The target was a WXG100 family type VII secretion target from Chloroflexota, possibly a single domain of it.

Target (residues unprefixed): MPVSRFDYDAMLVIARRIEQYSAELEAYLEQVQASARGLEARCRSPFVEALQVRSGEWIQGGQELARSLKALGSDLARIVEAQRAAEEREGARFAQLPE

Starting antibody Fv (heavy chain H:, light chain L:, each numbered sequentially): VH: EVQLVESGGGLIQPGGSLRLSCAASGFTLSDYSMSWVRQAPGKGLEWVSVIFPSGITKYADSVKGRFTISRDNSKNTLYLQMSSLRAEDTAVYYCARGFAFEFEYWGQGTMVTVSS VL: DIQMTQSPFTLSASVGDRVTITCRASQSIGNDLNWYQQKPGKAPKLLIYAVTNLVSGVPSRFSGSESGTDFTLTISSLQPEDFATYYCQQHYLLLATFGQGTKVEIK

A model of the two together, with the target as the first chain:
């Protein structure tokens, strides 16, 4: 079987998986944030307040990471699709040449 | 070949409960984000719920507290448990597979009618 | 909540026409915008994800673009099989919302 020098379908799966992982990280961070708010509503102390500040900083860092992963996945997918389209145009020109 | 087959739709009275199933084949269900999307007769599409590979779930505001998305990985099957059903829940319910919310694969849909 | 205002609701066109469908988001949504085609009695079909990325097997006459919060699906030369209803769908912040739909009808 002839295969492309690049397996574009496999590359697209990787790119879309990265975007999926970004979405899951965001969803996980939302659950952590909700749990932290639940604790604050039930217990008010200097310890819980300090925990809220520390966890808030951690959540923001995680959200920045999730945004970066999403951008990476989106950019990779765009590059792979552009490369595939360029190869298909080259192939179409070749197919229209005289025998 | 990826296939999704919904079942469990039918006629139910307001306030009733119903459980929809979506049997998946050709892929491991827990490797993808799985969603329910509904369409009322003659109306547009409405996203209902998602379950991510991690097991985290999210819901549209219109169904929060009444619907529960779940899966049974040993049966490769997605579920939607619906309770406190209302007339506005009348729709065709699709299950859909995506890498998040890019729903590339869809089932044929199952009709749920909520009427007295 | 993020609203997607899709226009027009109905569009009459002839084979060969250039068709443009627009969705406006009520706030910034980045590139979290997909386009679907749906024919009567069938499930939707994903055409474009992340504003511009054509799904494998979708004809190149379909394209997507954005300007701010305005997102556009373009069919460069309408074919008989393209008469259908089209939906945009946003998924910013892990919640999905569809536009109301645009029915493309034969003129």
């Amino acid at each position: 079987m002839p295969v492309s020098r690049f397996d574009y379908d496999a590359m697209l799966v990787i790119a879309r998986r990265i975007e999926q992982y970004s979405a899951e990280l965001e969803a996980y961070l939302e659950q952590v944030q909700a749990s932290a708010r639940g604790l604050e509503a039930r217990c008010r102390s200097p310890f819980v307040e300090a925990l809220q500040v520390r966890s808030g900083e951690w959540i923001q860092g995680g959200q920045e990471l999730a945004r970066s992963l999403k951008a990476l996945g989106s950019d990779l997918a765009r590059i792979v699709e552009a490369q595939r389209a360029a190869e298909e145009r080259e192939g179409a020109r070749f197919a229209q040449l005289p025998e | 070949e990826v296939q999704l087959v919904e079942s469990g739709g039918g006629l139910i009275q307001p306030g009733g409960s119903l459980r929809l199933s979506c049997a998946a084949s050709g892929f491991t269900l827990s490797d993808y984000s799985m969603s329910w999307v509904r369409q009322a007769p003659g109306k547009g599409l409405e996203w209902v719920s998602v379950i991510f590979p991690s097991g985290i779930t999210k819901y549209a505001d219109s169904v929060k507290g009444r619907f529960t998305i779940s899966r049974d990985n040993s049966k490769n099957t997605l579920y939607l448990q619906m309770s406190s059903l209302r007339a506005e829940d009348t729709a065709v319910y699709y299950c859909a597979r995506g890498f998040a919310f890019e729903f590339e694969y869809w089932g044929q849909g199952t009709m749920v009618t909520v009427s007295s | 909540d993020i609203q997607m205002t899709q226009s027009p609701f109905t569009l009459s066109a002839s084979v060969g026409d250039r068709v443009t469908i627009t969705c406006r988001a009520s706030q910034s949504i980045g590139n979290d915008l997909n386009w679907y085609q749906q024919k009567p009695g069938k499930a939707p079909k994903l055409l474009i994800y992340a504003v511009t990325n054509l799904v494998s097997g979708v004809p190149s006459r379909f394209s997507g673009s954005e300007s701010g919060t305005d997102f556009t699906l373009t069919i460069s030369s309408l074919q008989p099989e393209d008469f259908a209803t089209y939906y945009c769908q946003q998924h910013y912040l892990l919640l999905a919302t569809f536009g109301q739909g645009t029915k493309v009808e034969i003129k």

Nothing was measured in a lab; every structure and every effect was a computer prediction.

The first mutant carried H:D31T, H:S33Y and H:I56N, and its predicted affinity fell sharply. In the template, the best design so far, H:Ile56 lay against Ala27, Tyr28 and Gln31, and the backbone of H:Asp31 hydrogen-bonded to Arg17. The mutant could not be placed reliably, leaving its contacts unknown.

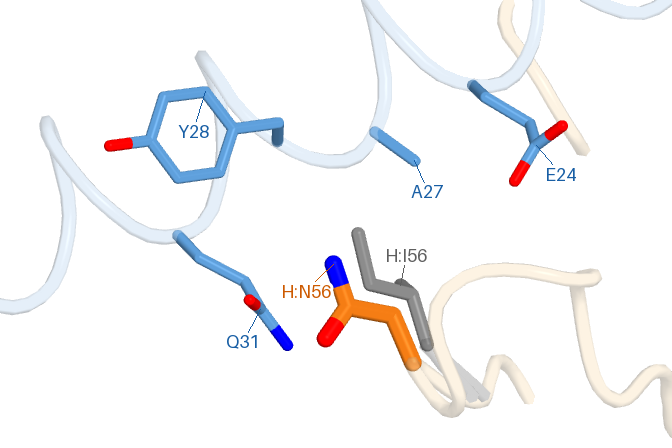
H:I56N overlaid on the template's pose near Glu24, Ala27, Tyr28 and Gln31, with the old side chain gray, the new orange and target residues blue. Throughout, dashed lines are the polar contacts of just the one model drawn; the text follows the consensus of the predictions, so the two can differ.

Given H:Y32T, L:D32I and L:Y49F, much weaker binding was expected. H:Tyr32 had rested on Arg17 and L:Tyr49 on Arg16, while L:Asp32 formed a salt bridge with Lys70. No dependable pose emerged, but isoleucine could not have kept that charge pair.

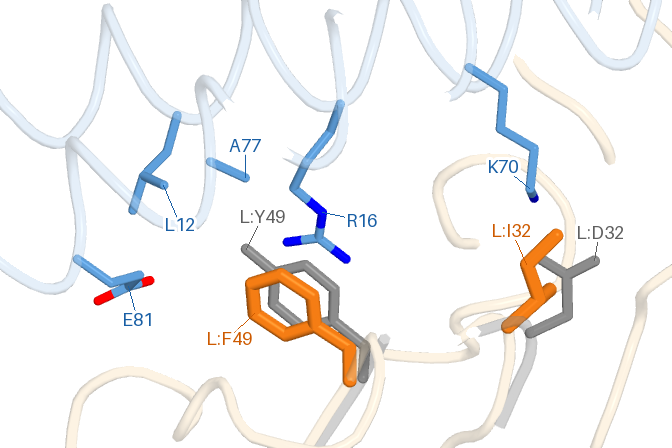
L:Y49F and L:D32I overlaid on the template's pose near Arg16 and Lys70.

When introduced together, H:S54Q, H:E104Q and L:T52S severely impaired predicted binding. H:Ser54 had hydrogen-bonded to Glu24, and L:Thr52 only grazed Arg78. The new arrangement was uncertain, though neutralizing H:Glu104 necessarily removed its salt bridge to Arg16.

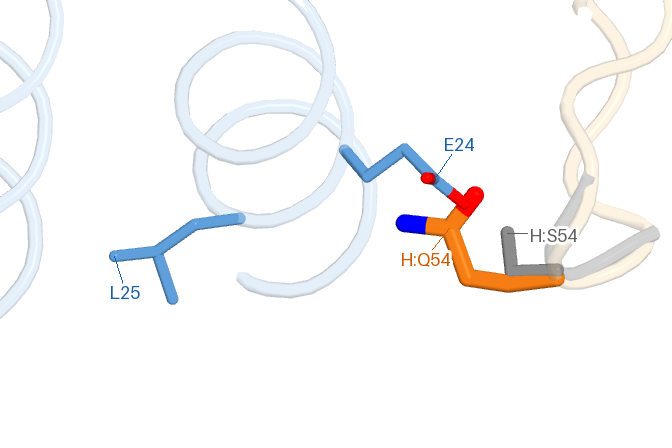
H:S54Q overlaid on the template's pose beside Glu24 and Leu25.

The mutant with H:S33H, H:F99P and L:D32S would presumably have bound far more weakly than the template, and it found no convincing pose. H:Phe99 in CDR-H3 had covered Val13, Arg16 and Arg17, a surface that proline is probably too small to span. The acid facing Lys70 was also gone.

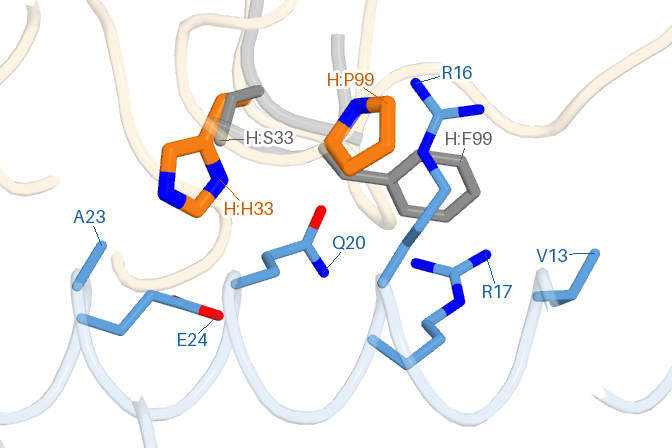
H:F99P and H:S33H overlaid on the template's pose near Val13, Arg16, Arg17 and Gln20.

For H:F99Q, H:A100W and L:Y49D, computed affinity dropped steeply, with no trustworthy placement. Both aromatic rings on Arg16 were removed, and tryptophan may have been too bulky where H:Ala100 had brushed Ala23.

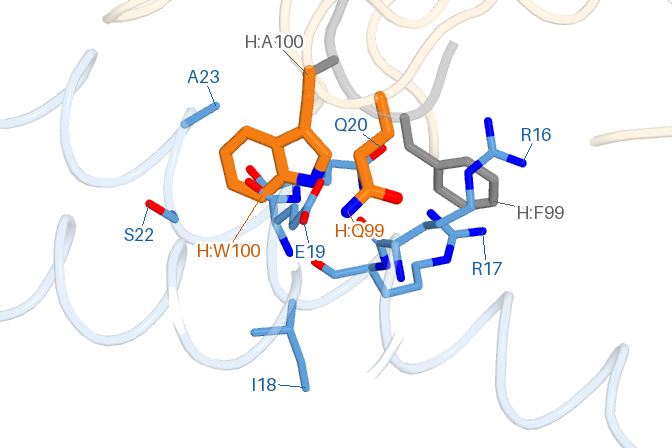
H:F99Q and H:A100W overlaid on the template's pose near Arg16, Arg17, Gln20 and Ala23.

With H:Y32I, H:S54T and L:Y49F, binding was expected to be greatly diminished, and the pose was unresolved. The swaps at H:54 and L:49 were chemically mild, whereas isoleucine removed the flat ring against Arg17. That ring was a plausible but unproven cause.

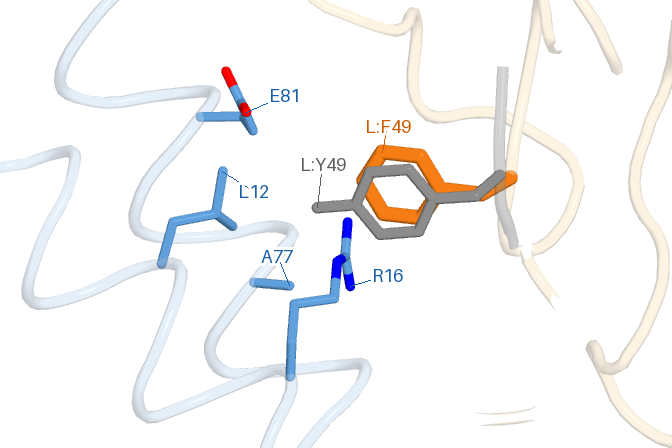
L:Y49F with Leu12, Arg16, Ala77 and Glu81.

Introducing H:K58Y, L:D32N and L:L94G badly weakened modelled binding and left the docking uncertain. The swaps removed the charges pairing H:Lys58 with Glu30 and L:Asp32 with Lys70, along with the leucine covering Ala23, Glu26 and Ala27.

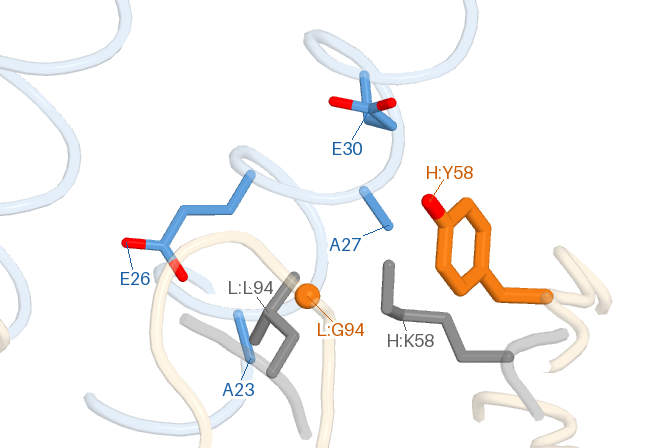
L:L94G and H:K58Y near Ala23, Glu26, Ala27 and Glu30.

The H:K58M, L:Y49D, L:L94Y mutant was predicted to bind on par with the template, which was retained. H:Met58 traded the Glu30 salt bridge for packing on Ala27 and Glu30, and L:Tyr94 hydrogen-bonded to Glu30. L:Asp49 paired with Arg16, while H:Glu104 lost its own bridge to that arginine. Gains and losses apparently balanced.

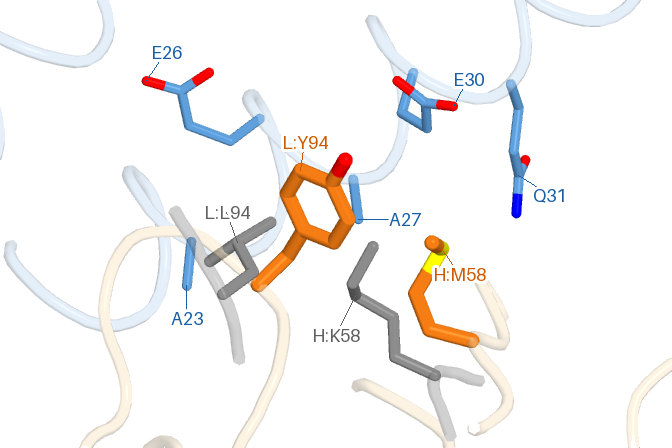
L:L94Y and H:K58M near Glu26, Ala27 and Glu30.

For H:D31E, H:E102D and L:N53L, predicted affinity rose, and this mutant became the template. H:Glu102 had sat near the like-charged Glu19; the shorter H:Asp102 formed a salt bridge with Arg16 instead. L:Leu53 packed against Glu81, where asparagine had only skimmed Ala77 and Arg78, and the L:Ala50 backbone gained a hydrogen bond to Arg78. H:Glu31 kept the backbone bond to Arg17. Turning repulsion into attraction probably helped, although no swap was tested alone.

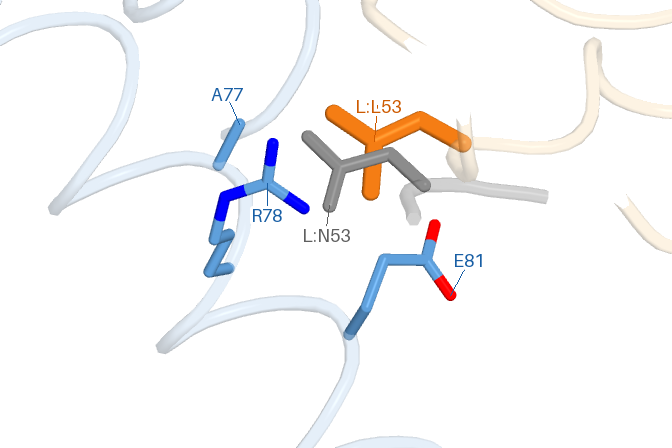
L:N53L with Ala77, Arg78 and Glu81.

Given H:S33N, H:I56A and L:L94H, far poorer binding was expected from the new template. No reliable complex was obtained. Shrinking H:Ile56 and making L:Leu94 polar may have stripped hydrophobic cover from around Ala27.

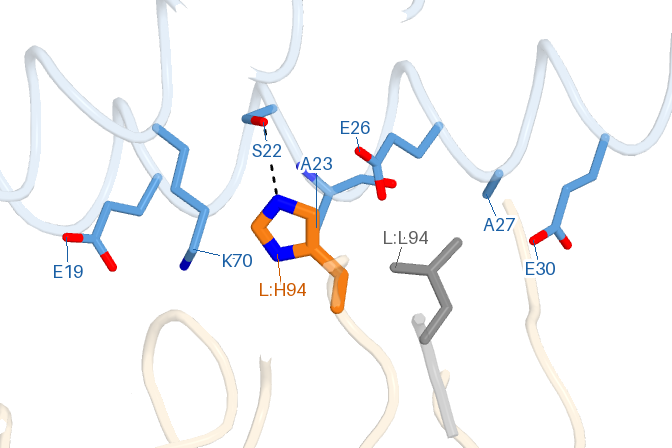
L:L94H near Ala23, Glu26, Ala27 and Glu30.

Together, L:N31M, L:Y49W and L:S56Y greatly reduced predicted binding, with no settled pose. L:Asn31 and L:Ser56 had made only glancing contact with Arg78 and Asp9, respectively, while L:Tyr49 lay on Arg16. All three side chains grew, so crowding was one possibility.

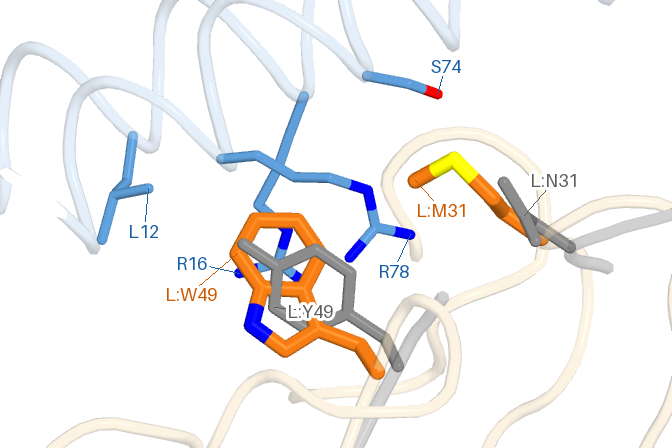
L:Y49W and L:N31M overlaid on the template's pose near Arg16 and Arg78.

The mutant with H:Y32F, L:N31S and L:A50L would presumably have bound about as well as the template, and was not kept. H:Phe32 lost the tyrosine's hydrogen bond to Arg17 and most of its packing. Perhaps in compensation, L:Ser31 hydrogen-bonded to Arg78, and L:Leu50 packed on Ser74 while keeping its backbone bond to Arg78.

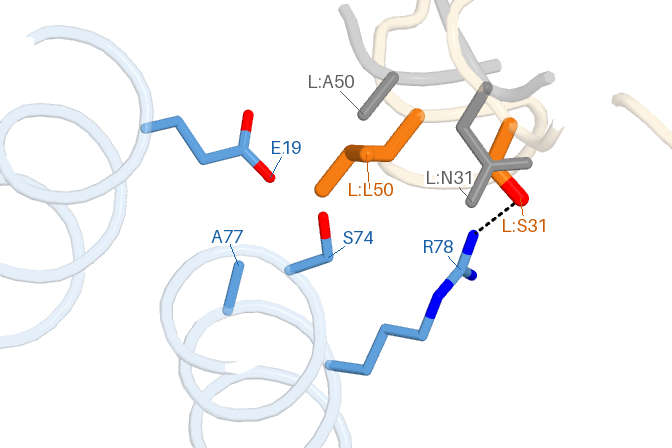
L:A50L and L:N31S near Ser74 and Arg78.

For H:Y32H, H:I56T and L:D32W, computed affinity was sharply down, and the binder's position was unclear. The swaps altered the ring on Arg17, made the contact with Ala27 and Tyr28 more polar, and removed the acid beside Lys70. Their effects could not be separated.

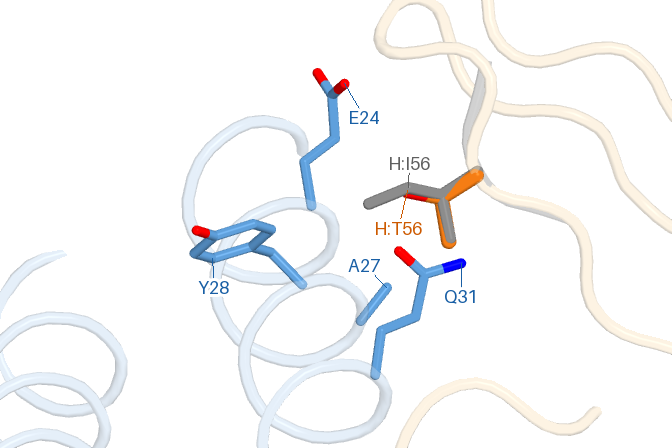
H:I56T overlaid on the template's pose near Ala27, Tyr28 and Gln31.

Given H:S54T, L:L54F and L:L94V, binding was expected to be roughly unaltered, and the template stayed. H:Thr54 preserved serine's hydrogen bonds to Glu24, suggesting that this swap was tolerable in itself. L:Val94 still met Ala23 and Glu26 but no longer Ala27, which H:Lys58 now reached. L:Phe54 made no lasting contact.

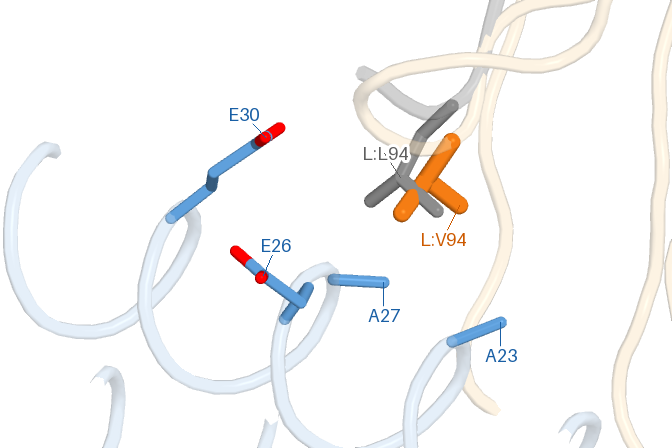
L:L94V with Ala23, Glu26, Ala27 and Glu30.

When introduced, H:S54L, L:N31E and L:Y92A improved predicted binding, and all were carried into the new template. H:Leu54 gave up serine's side-chain hydrogen bond to Glu24, but packed against that residue and kept the backbone bond. The backbones of H:Gly55 and H:Ile56 now bonded to Glu24 too; backbone amides make good partners for a carboxylate. Neither new light-chain residue touched the target steadily, so CDR-H2 was the likeliest, though not isolated, source of the gain.

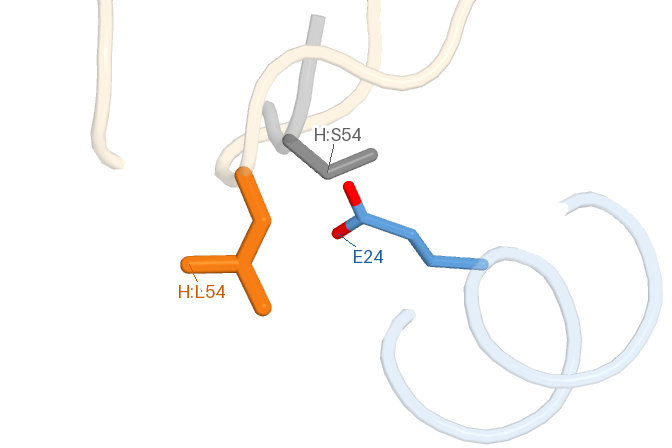
H:S54L beside Glu24.

The H:Y32D, H:I56N, H:E104V mutant was predicted to bind more weakly than this template. H:Asp32 formed a salt bridge with Arg17, and H:Asn56 kept isoleucine's contacts while adding a hydrogen bond to Glu24. However, H:Val104 lost the Arg16 salt bridge, H:Arg97 came near the like-charged Arg17, and H:Thr57 lost a backbone bond to Gln31. These costs seemed to outweigh the new bonds.

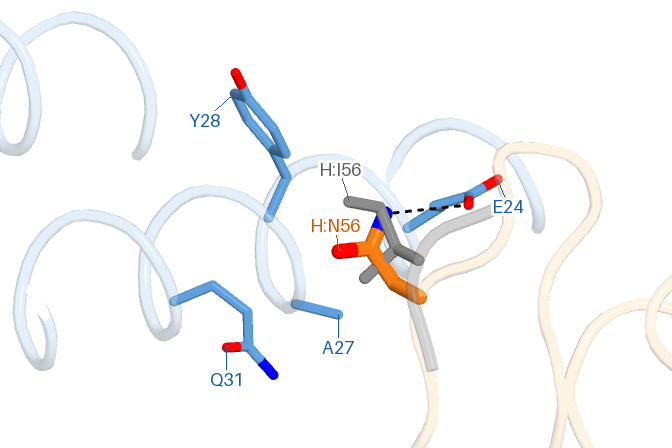
H:I56N with Glu24, Ala27, Tyr28 and Gln31.

For H:Y32L, H:G98V and L:Y49K, predicted affinity fell a long way. L:Lys49 put a positive charge beside Arg16 where tyrosine had packed, and H:Leu32 hardly reached Arg17. H:Val98, like the glycine, only grazed Gln20, but H:Ser33 and H:Pro53 lost contacts there. Repulsion and looser packing probably both contributed.

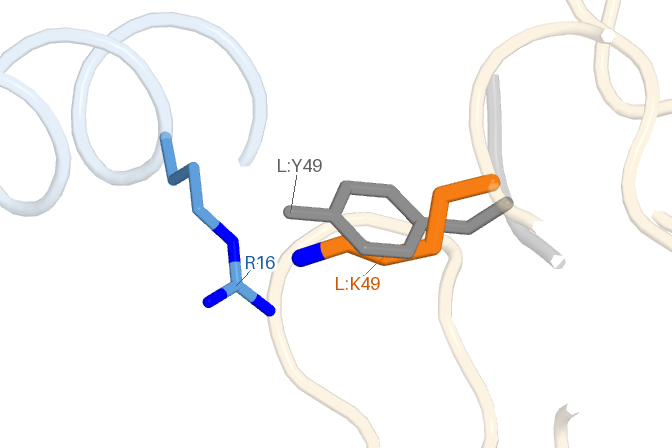
L:Y49K beside Arg16, with the template overlaid on the mutant's pose.

Given H:F52R, L:L93E and L:L94V, much weaker binding was expected. H:Arg52 still lay on Glu24 and Ala27, but formed no salt bridge and lost phenylalanine's contact with Ala23. L:Glu93 made no stable contact, L:Val94 withdrew from Ala23, Glu26 and Ala27, and H:Ser33 lost its bonds to Gln20. Since L:L94V had been tolerated earlier, the other swaps or the combination were more likely responsible.

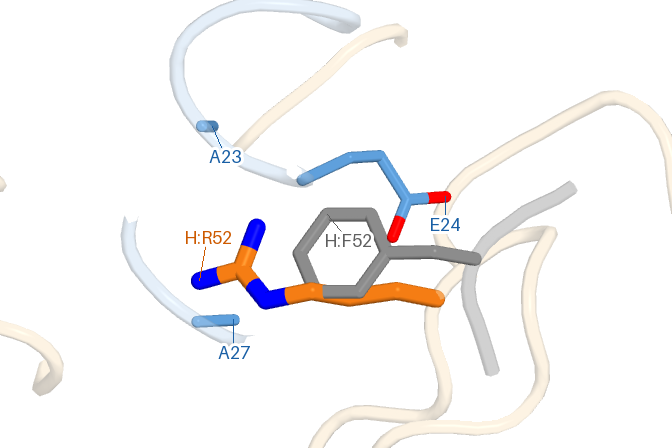
H:F52R with Ala23, Glu24 and Ala27.

The best design overall combined H:D31E, H:S54L, H:E102D, L:N31E, L:N53L and L:Y92A. It was predicted to bind far better than the starting Fv, with moderate confidence in its interface.

Final sequence: VH: EVQLVESGGGLIQPGGSLRLSCAASGFTLSEYSMSWVRQAPGKGLEWVSVIFPLGITKYADSVKGRFTISRDNSKNTLYLQMSSLRAEDTAVYYCARGFAFDFEYWGQGTMVTVSS VL: DIQMTQSPFTLSASVGDRVTITCRASQSIGEDLNWYQQKPGKAPKLLIYAVTLLVSGVPSRFSGSESGTDFTLTISSLQPEDFATYYCQQHALLLATFGQGTKVEIK

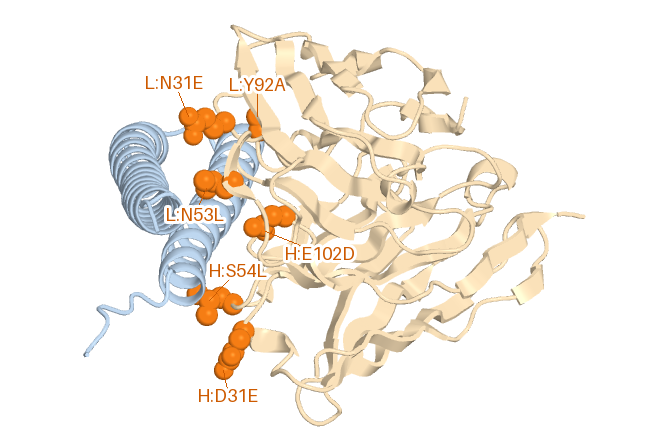
The final complex, with the target pale blue, the binder pale orange and side chains that differ from the start as orange spheres.

Taken together, the predictions favored a binder that followed the helical face from Val13 to Gln31. Around Arg16 and Arg17 they favored aromatic rings at H:32, H:99 and L:49, with acids at H:102 and H:104 pairing with Arg16. Further along, H:Ser33 bonded to Gln20, the backbone of H:54 to H:56 held Glu24, and hydrophobic side chains at H:52, H:54, H:56 and L:94 covered the stretch from Ala23 to Tyr28. At the edges, H:Lys58 met Glu30, L:Asp32 met Lys70 and L:Leu53 packed on Glu81. There was some latitude, since methionine at H:58, aspartate at L:49 and tyrosine at L:94 were tolerated together.

The predictions argued against a positive charge beside Arg16, an acid close to Glu19, and losing the rings at H:32, H:52 or H:99, the acids at H:104 or L:32, or the isoleucine at H:56. Because every mutant carried several swaps, these preferences remained inferences from combinations.